Engineer: The target is a zinc finger DksA/TraR C4-type domain-containing protein from Bacteria candidate phyla.

Target sequence: MDKKTKKQFEELLKKMKQKKEEILKGFEEQFNSNDYNNSETSIYPYHSADIGTDAAMLERDTINMNELMEEIKEIDSAIQKISDNTYGICEICGGEIPEKRLKAIPFVRLCIKCSDKSIKK

Starting minibinder: SLSQAEIVERGREVLEETRREAERRGFSRREMHDAMMRRVAPYLDALDDESSERLAEIVREFIQ

Predicted starting complex, target first:
């Protein structure tokens, strides 16, 4: 991978990281500003039929935040791989990941064949 | 044949369909992204470099 292409991927990865950090910060601000557990009648499922729905929405947001944090870690790893000249190498088979696949998901770690085997059903 | 723009649009439709399926089946983000990439790959492969870059940009919007 030549230096121009490495620079293009580094820029893509940094932009994606910034956008995901902004989304994550929005979740954290919403989560921290919500009053889930701060009174004797604290935000708990005890007073409203809708509290169960609210709890499910909060759990869903927490799961999304955790997954975004993992994606940010994968982006940081991809940026490091560019520096180490190992970017675009499938972590399972050691084959090259096609550039078109890398452009679509720049932090992808596996070629499509290994991705199909790693997790399904 | 399909024009480059038509292939890009079919790729977008596949991404939208995959997102709806992922929501119905409760896929994690990783599972959804893997499914999107698997299903969009033939479209990326069929496109010239300029159009594949456009479809890749669309994929990146879906996986935000």
């Amino acid at each position: 991978m030549d230096k121009k292409t490495k620079k293009q991927f580094e820029e893509l990865l940094k932009k994606m990281k910034q956008k995901k950090e902004e989304i994550l910060k929005g979740f954290e601000e919403q989560f921290n500003s919500n009053d889930y557990n701060n009174s004797e009648t604290s935000i708990y499922p005890y007073h409203s039929a809708d509290i169960g729905t609210d709890a499910a929405m909060l759990e869903r947001d927490t799961i999304n935040m955790n997954e975004l944090m993992e994606e940010i870690k994968e982006i940081d790893s991809a940026i490091q791989k560019i520096s180490d000249n190992t970017y675009g190498i499938c972590e399972i088979c050691g084959g090259e990941i096609p550039e078109k696949r890398l452009k679509a998901i720049p932090f992808v770690r596996l070629c499509i064949k290994c991705s199909d085997k790693s997790i399904k059903k | 044949s399909l024009s480059q723009a038509e292939i890009v649009e079919r790729g977008r439709e596949v991404l939208e369909e995959t997102r709806r399926e992922a929501e119905r089946r409760g896929f994690s983000r990783r599972e959804m992204h893997d499914a999107m990439m698997r299903r969009v790959a033939p479209y990326l492969d069929a496109l010239d470099d300029e159009s594949s870059e456009r479809l890749a940009e669309i994929v990146r919007e879906f996986i935000q």

Analyst: Every structure and binding outcome here is a computational prediction, not a measurement.

Engineer: If a binder with p.Glu31Pro and p.Arg60Met were built, would it beat the starting design?

Analyst: Probably not; it is predicted to fall short. Binder Arg60, in helix 3, lies against target Leu12, Met16, Ala104 and Pro106 and hydrogen-bonds to the Lys103 backbone. Methionine loses that bond and the Met16 contact. In helix 2, Glu31 has no steady partner, and proline only grazes target Glu67. The paired changes leave the blame unresolved.

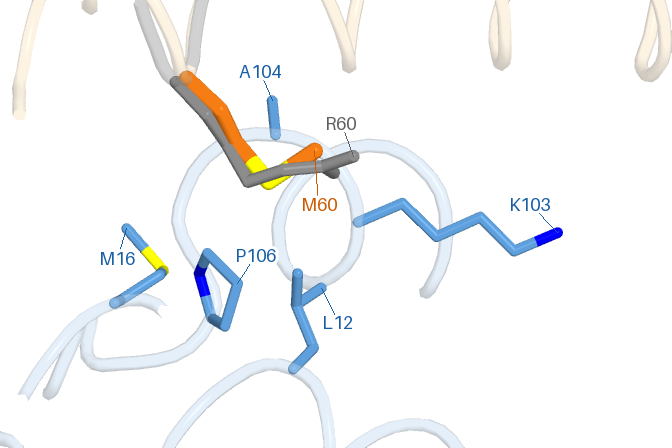
Binder p.Arg60Met, with the old side chain gray, the new one orange, and target Leu12, Met16, Lys103, Ala104 and Pro106 blue. Each close-up shows one of several predicted models, with close polar atoms joined by dashes; some don't hold up in repeat predictions, and the text doesn't count them.

Engineer: Is complex formation favoured or disfavoured by p.Leu44Lys with p.Arg60Leu?

Analyst: Strongly disfavoured in the prediction, compared with the start. Binder Leu44, in helix 2, originally makes a backbone hydrogen bond to target Lys100. The mutant cannot be placed reliably, so I can only infer that lysine may repel Lys100 while leucine forfeits Arg60's hydrogen bond.

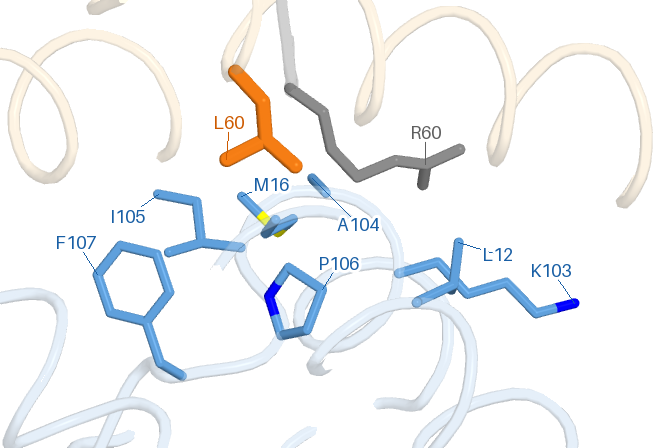
Binder p.Arg60Leu laid onto the earlier pose, with target Leu12, Met16 and Lys103 through Phe107.

Engineer: Do p.Arg38Glu and p.Arg60Glu make the starting design a weaker binder?

Analyst: Yes, it is predicted to be far weaker. Binder Arg38, in helix 2, touches target Ile112 and forms a salt bridge with Asp116. Glutamate could repel Asp116, and at position 60 it would bring a short acid to a largely nonpolar patch. No dependable bound structure emerges to check either idea.

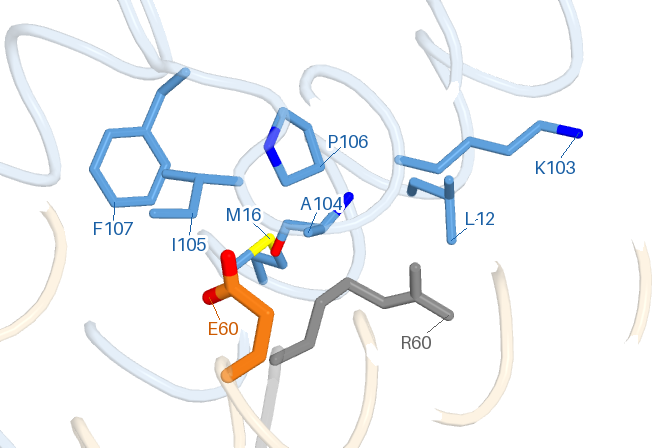
Binder p.Arg60Glu superimposed on the earlier pose, with target Leu12, Met16 and Lys103 through Phe107.

Engineer: How would p.Met37Ile with p.Arg60Lys change engagement with the target?

Analyst: It weakens predicted engagement, so the starting design stays. Binder Met37, in helix 2, contacts target Arg101, Ala104 and Ile105; isoleucine keeps only Ile105. Lysine preserves the charge at 60 but loses target Met16 and the Lys103 backbone bond. Either change could be responsible.

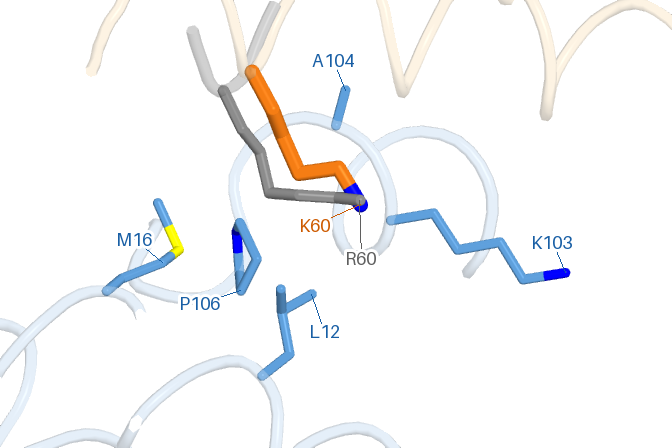
Binder p.Arg60Lys with target Leu12, Met16, Lys103, Ala104 and Pro106.

Engineer: In your view, does p.Gln64Val push affinity up or down?

Analyst: Neither direction, it seems from the prediction. The binder's terminal glutamine rests against target Lys19, and valine also reaches Ile23. That extra nonpolar contact brings no clear benefit, so Gln64 stays.

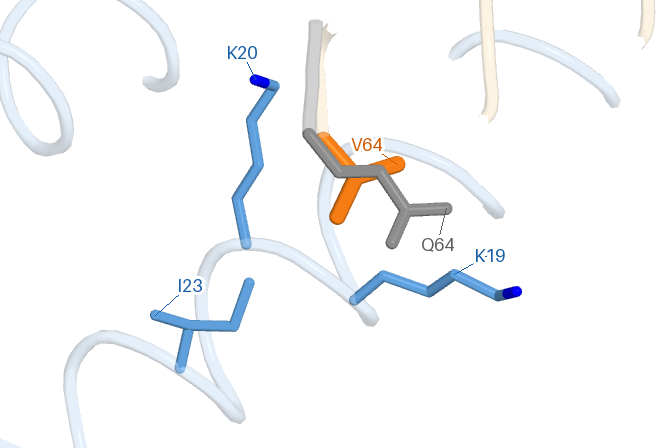
Binder p.Gln64Val with target Lys19, Lys20 and Ile23.

Engineer: Is binding gained or reduced with p.Asp34Glu and p.Ser52Glu?

Analyst: Predicted binding is gained. Binder Asp34, in helix 2, only brushes target Ser115. The longer glutamate hydrogen-bonds to it, forms a salt bridge with Arg101 and touches Ile119. In helix 3, Glu52 keeps serine's contact with target Lys100 and adds a salt bridge. Binder Asp45 also pairs with that lysine, although the backbone bonds from binder Leu44 and Leu47 disappear. Matching acids to these basic residues plausibly helps, but this mutant cannot divide the credit. Both changes carry forward in the best design so far.

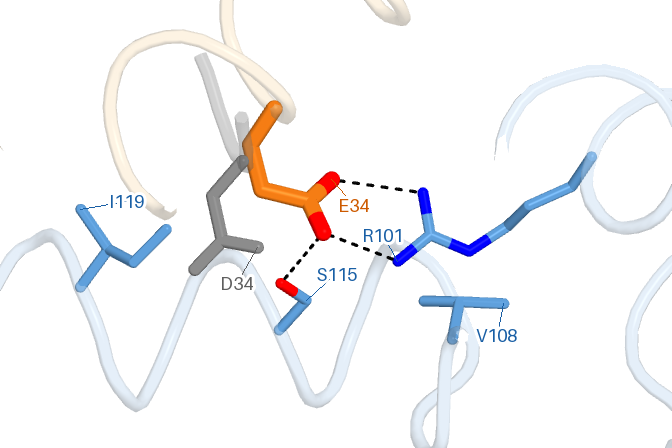
Binder p.Asp34Glu with target Arg101, Val108, Ser115 and Ile119.

Engineer: If p.Arg60Met alone were built into that design, would it bind better?

Analyst: Probably not; it is predicted to fall far short, with no trustworthy bound arrangement. This isolates the importance of binder Arg60. Methionine offers a flexible nonpolar chain but cannot donate the hydrogen bond to target Lys103, which may explain the loss.

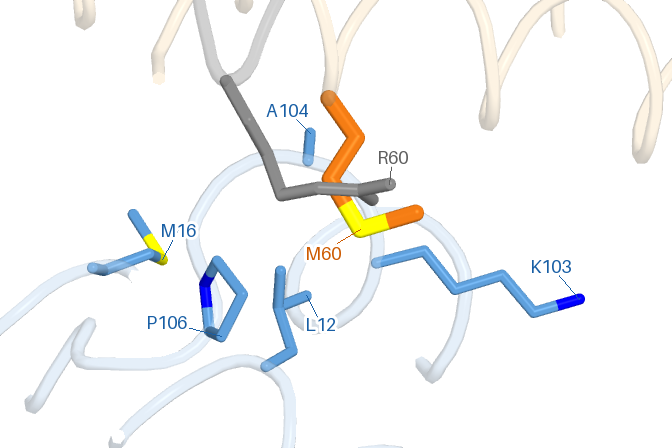
Binder p.Arg60Met with target Leu12, Met16, Lys103, Ala104 and Pro106.

Engineer: Does p.Glu34Gln favour or disfavour complex formation?

Analyst: Neither; predicted formation is about the same, and Glu34 stays. Glutamine trades the salt bridge to target Arg101 for a hydrogen bond, keeps Ser115 and Ile119, and adds hydrogen bonds to Asp116 and the Ile112 backbone. Reach and hydrogen bonding seem to matter more here than charge.

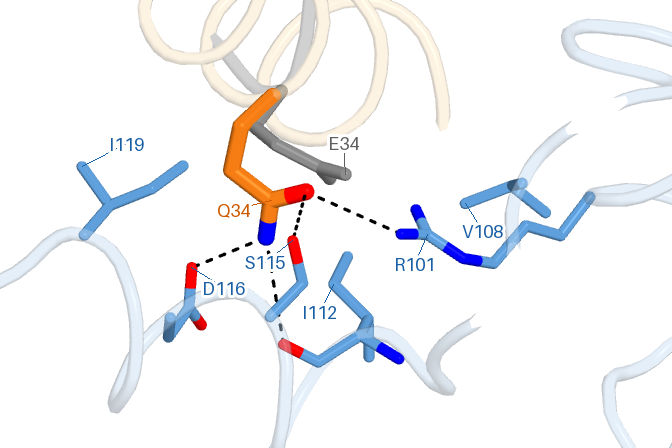
Binder p.Glu34Gln with target Arg101, Ile112, Ser115, Asp116 and Ile119.

Engineer: Do p.Arg29Tyr and p.Asp45Glu make this a weaker binder?

Analyst: Yes, much weaker in the prediction. Both sit in helix 2. Binder Arg29 lies against target Glu67 and Leu68 and pairs with Glu71, whereas tyrosine makes only a backbone hydrogen bond to Glu67. Glu45 scarcely reaches target Lys100, losing aspartate's salt bridge. Binder Glu34 also loses its contacts, suggesting a wider shift that new hydrogen bonds to target Glu67 and Glu71 cannot offset.

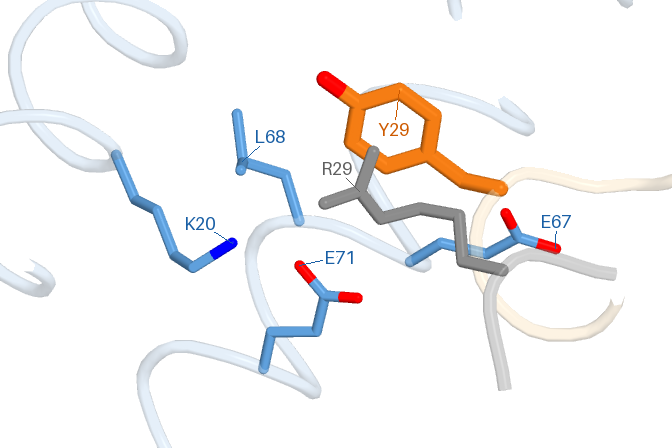
Binder p.Arg29Tyr with target Lys20, Glu67, Leu68 and Glu71.

Engineer: What would p.Arg60Tyr do to engagement?

Analyst: It greatly weakens modelled engagement. The mutant's placement is too uncertain to assign contacts. A rigid ring presumably cannot copy the way arginine lies along target Leu12, Met16, Ala104 and Pro106 while bonding to the Lys103 backbone.

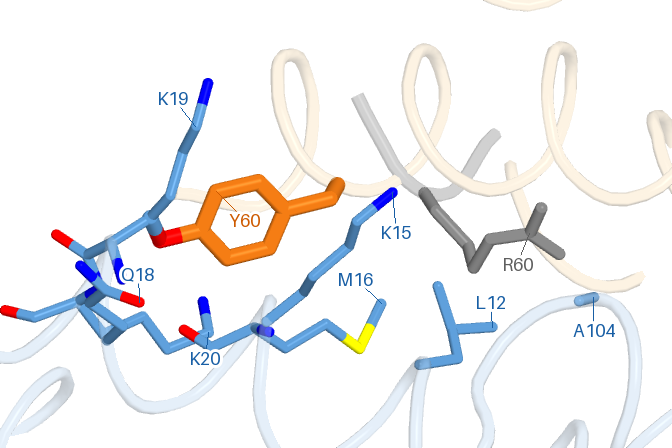
Binder p.Arg60Tyr with target residues including Leu12, Met16, Lys19 and Ala104.

Engineer: Would you expect p.Met36Leu to move affinity up or down?

Analyst: Neither way appreciably, by the prediction. Neither side chain makes lasting contact with the target from this helix 2 position, which fits the result. Met36 stays.

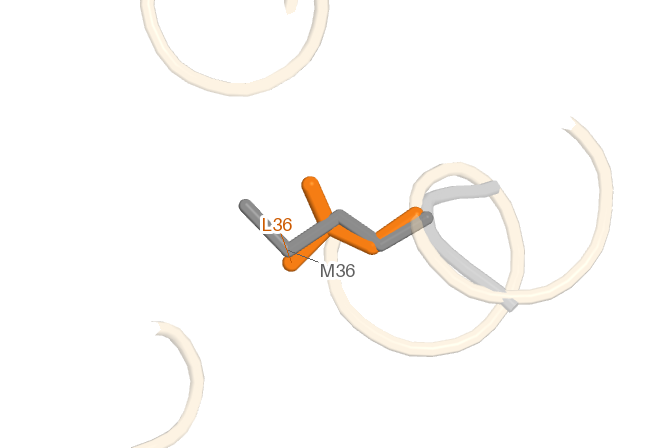
Binder p.Met36Leu, with no target residue close enough to draw.

Engineer: Is binding gained or reduced by the reversion p.Glu34Asp?

Analyst: Predicted binding is reduced. Aspartate still bonds to target Arg101 and Ser115 here, but exchanges Ile119 for Ile112 and sits near the negative Asp116, where repulsion may cost it. Because binder Glu52 remains, this mutant indicates that Glu34 makes a contribution of its own.

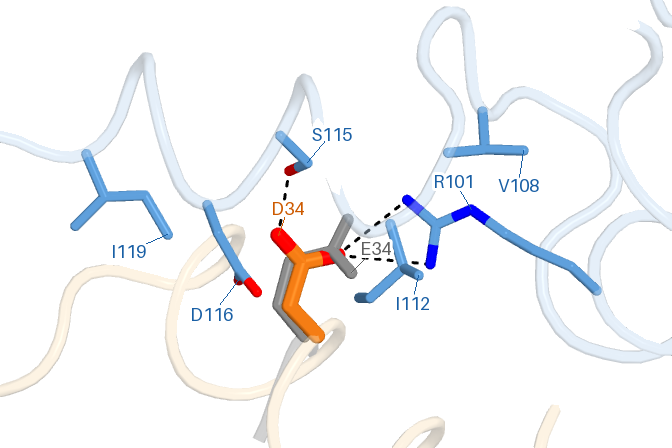
Binder p.Glu34Asp with target Arg101, Ile112, Ser115, Asp116 and Ile119.

Engineer: Assuming a mutant with p.Glu34Ile and p.Arg38Tyr were built, would it beat the best design so far?

Analyst: Probably not; weaker binding is expected. Isoleucine touches target Ser115 and Ile119 but loses glutamate's polar bonds. Tyrosine rests on target Ile112 and gives up arginine's salt bridge to Asp116. Binder Glu52 also loses its bridge to target Lys100. Nonpolar contact apparently fails to replace these interactions, though neither change is isolated.

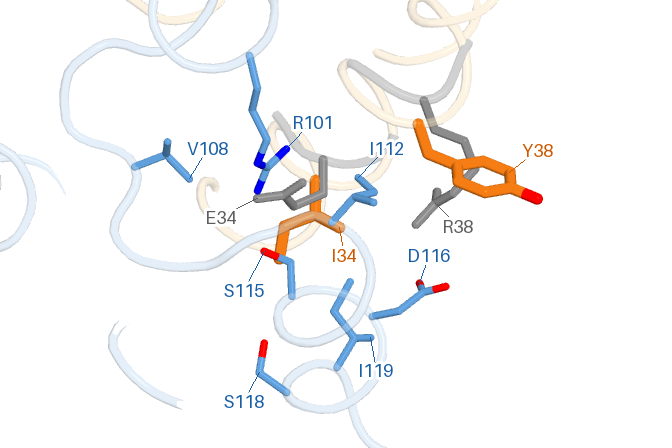
Binder p.Glu34Ile and p.Arg38Tyr with target Arg101, Ile112, Ser115, Asp116 and Ile119.

Engineer: Is complex formation favoured or disfavoured by p.Met37Tyr?

Analyst: Favoured, according to the prediction. Tyrosine keeps methionine's contacts with target Arg101 and Ala104 and extends to Ile112, so its broad ring probably fills this surface better. Binder Leu44 also settles against target Lys100, and binder Gln64 gains a backbone hydrogen bond to target Lys20. This becomes the best design so far.

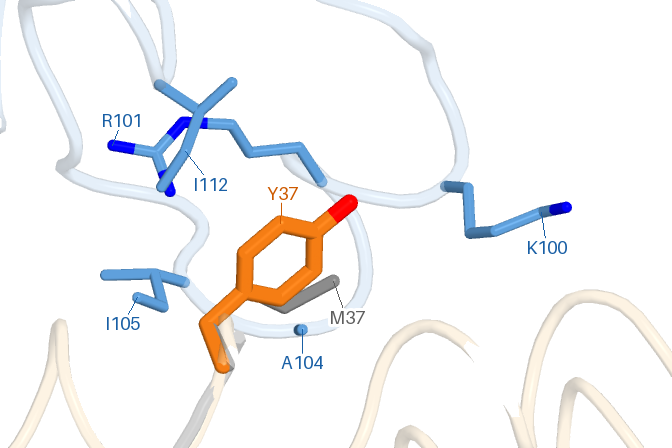
Binder p.Met37Tyr with target Lys100, Arg101, Ala104, Ile105 and Ile112.

Engineer: Do p.Ser28Ala and p.Glu53Gln make that design a weaker binder?

Analyst: No, computed binding is essentially unchanged. At binder loop position 28, serine and alanine both just skim target Glu67. In helix 3, Glu53 has only a marginal contact with target Lys103, which glutamine loses. Little seems at stake, and neither change is kept.

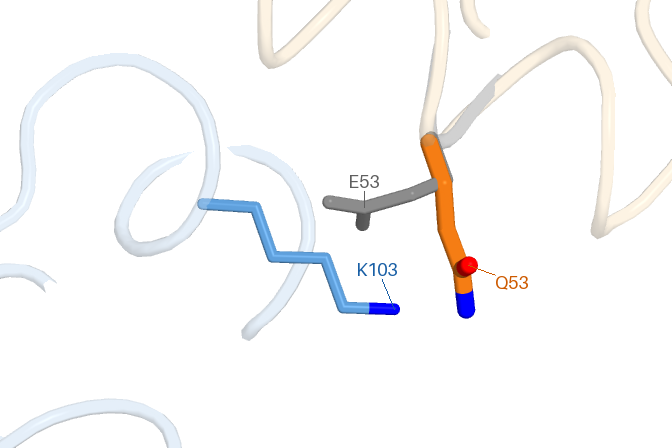
Binder p.Glu53Gln with target Lys103.

Engineer: How would p.Tyr37Phe change engagement?

Analyst: It leaves predicted engagement about level, so Tyr37 stays. Phenylalanine likewise contacts target Arg101, Ala104 and Ile112, suggesting that the ring matters more than the hydroxyl. Binder Glu52's salt bridge and Gln64's backbone bond disappear without a clear cost.

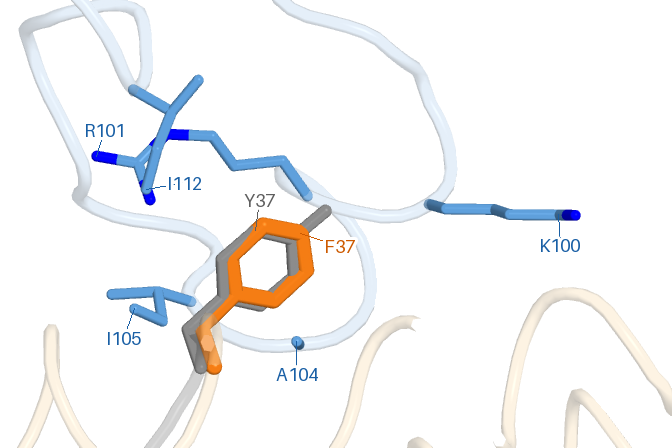
Binder p.Tyr37Phe with target Lys100, Arg101, Ala104, Ile105 and Ile112.

Engineer: Which design is best overall?

Analyst: The one carrying p.Asp34Glu, p.Met37Tyr and p.Ser52Glu, which is predicted to bind far better than the start and has a confidently modelled interface.

Its sequence: SLSQAEIVERGREVLEETRREAERRGFSRREMHEAMYRRVAPYLDALDDESEERLAEIVREFIQ

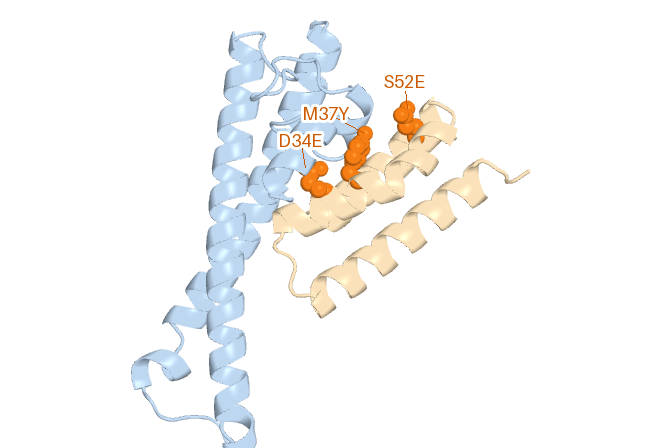
The whole final complex, with the target pale blue, the binder pale orange, and the side chains that differ from the start as orange spheres.

Engineer: What does this target want from a binder?

Analyst: The predictions most clearly favour arginine at binder position 60, lying along the target's Leu12, Met16, Ala104 and Pro106 patch and bonding to the Lys103 backbone. At 37 they favour an aromatic ring, tyrosine or phenylalanine, spanning target Arg101, Ala104 and Ile112. At 34 they favour glutamate or glutamine, polar and long enough to reach target Arg101, Ser115 and Ile119.

Complementary charges surround these positions. Binder Arg29, Arg30 and Arg38 pair with target Glu71, Glu74 and Asp116, respectively, while binder Asp45 and Glu52 share target Lys100. Binder Val59 and Ile63 add nonpolar contact. None of these is changed alone, so their individual worth is uncertain.

The predictions argue against replacing Arg60 or shortening Glu34 to aspartate and, more tentatively, against trading salt bridges for bulky uncharged side chains. The changes tried at binder positions 28, 36, 53 and 64 offer no clear predicted gain.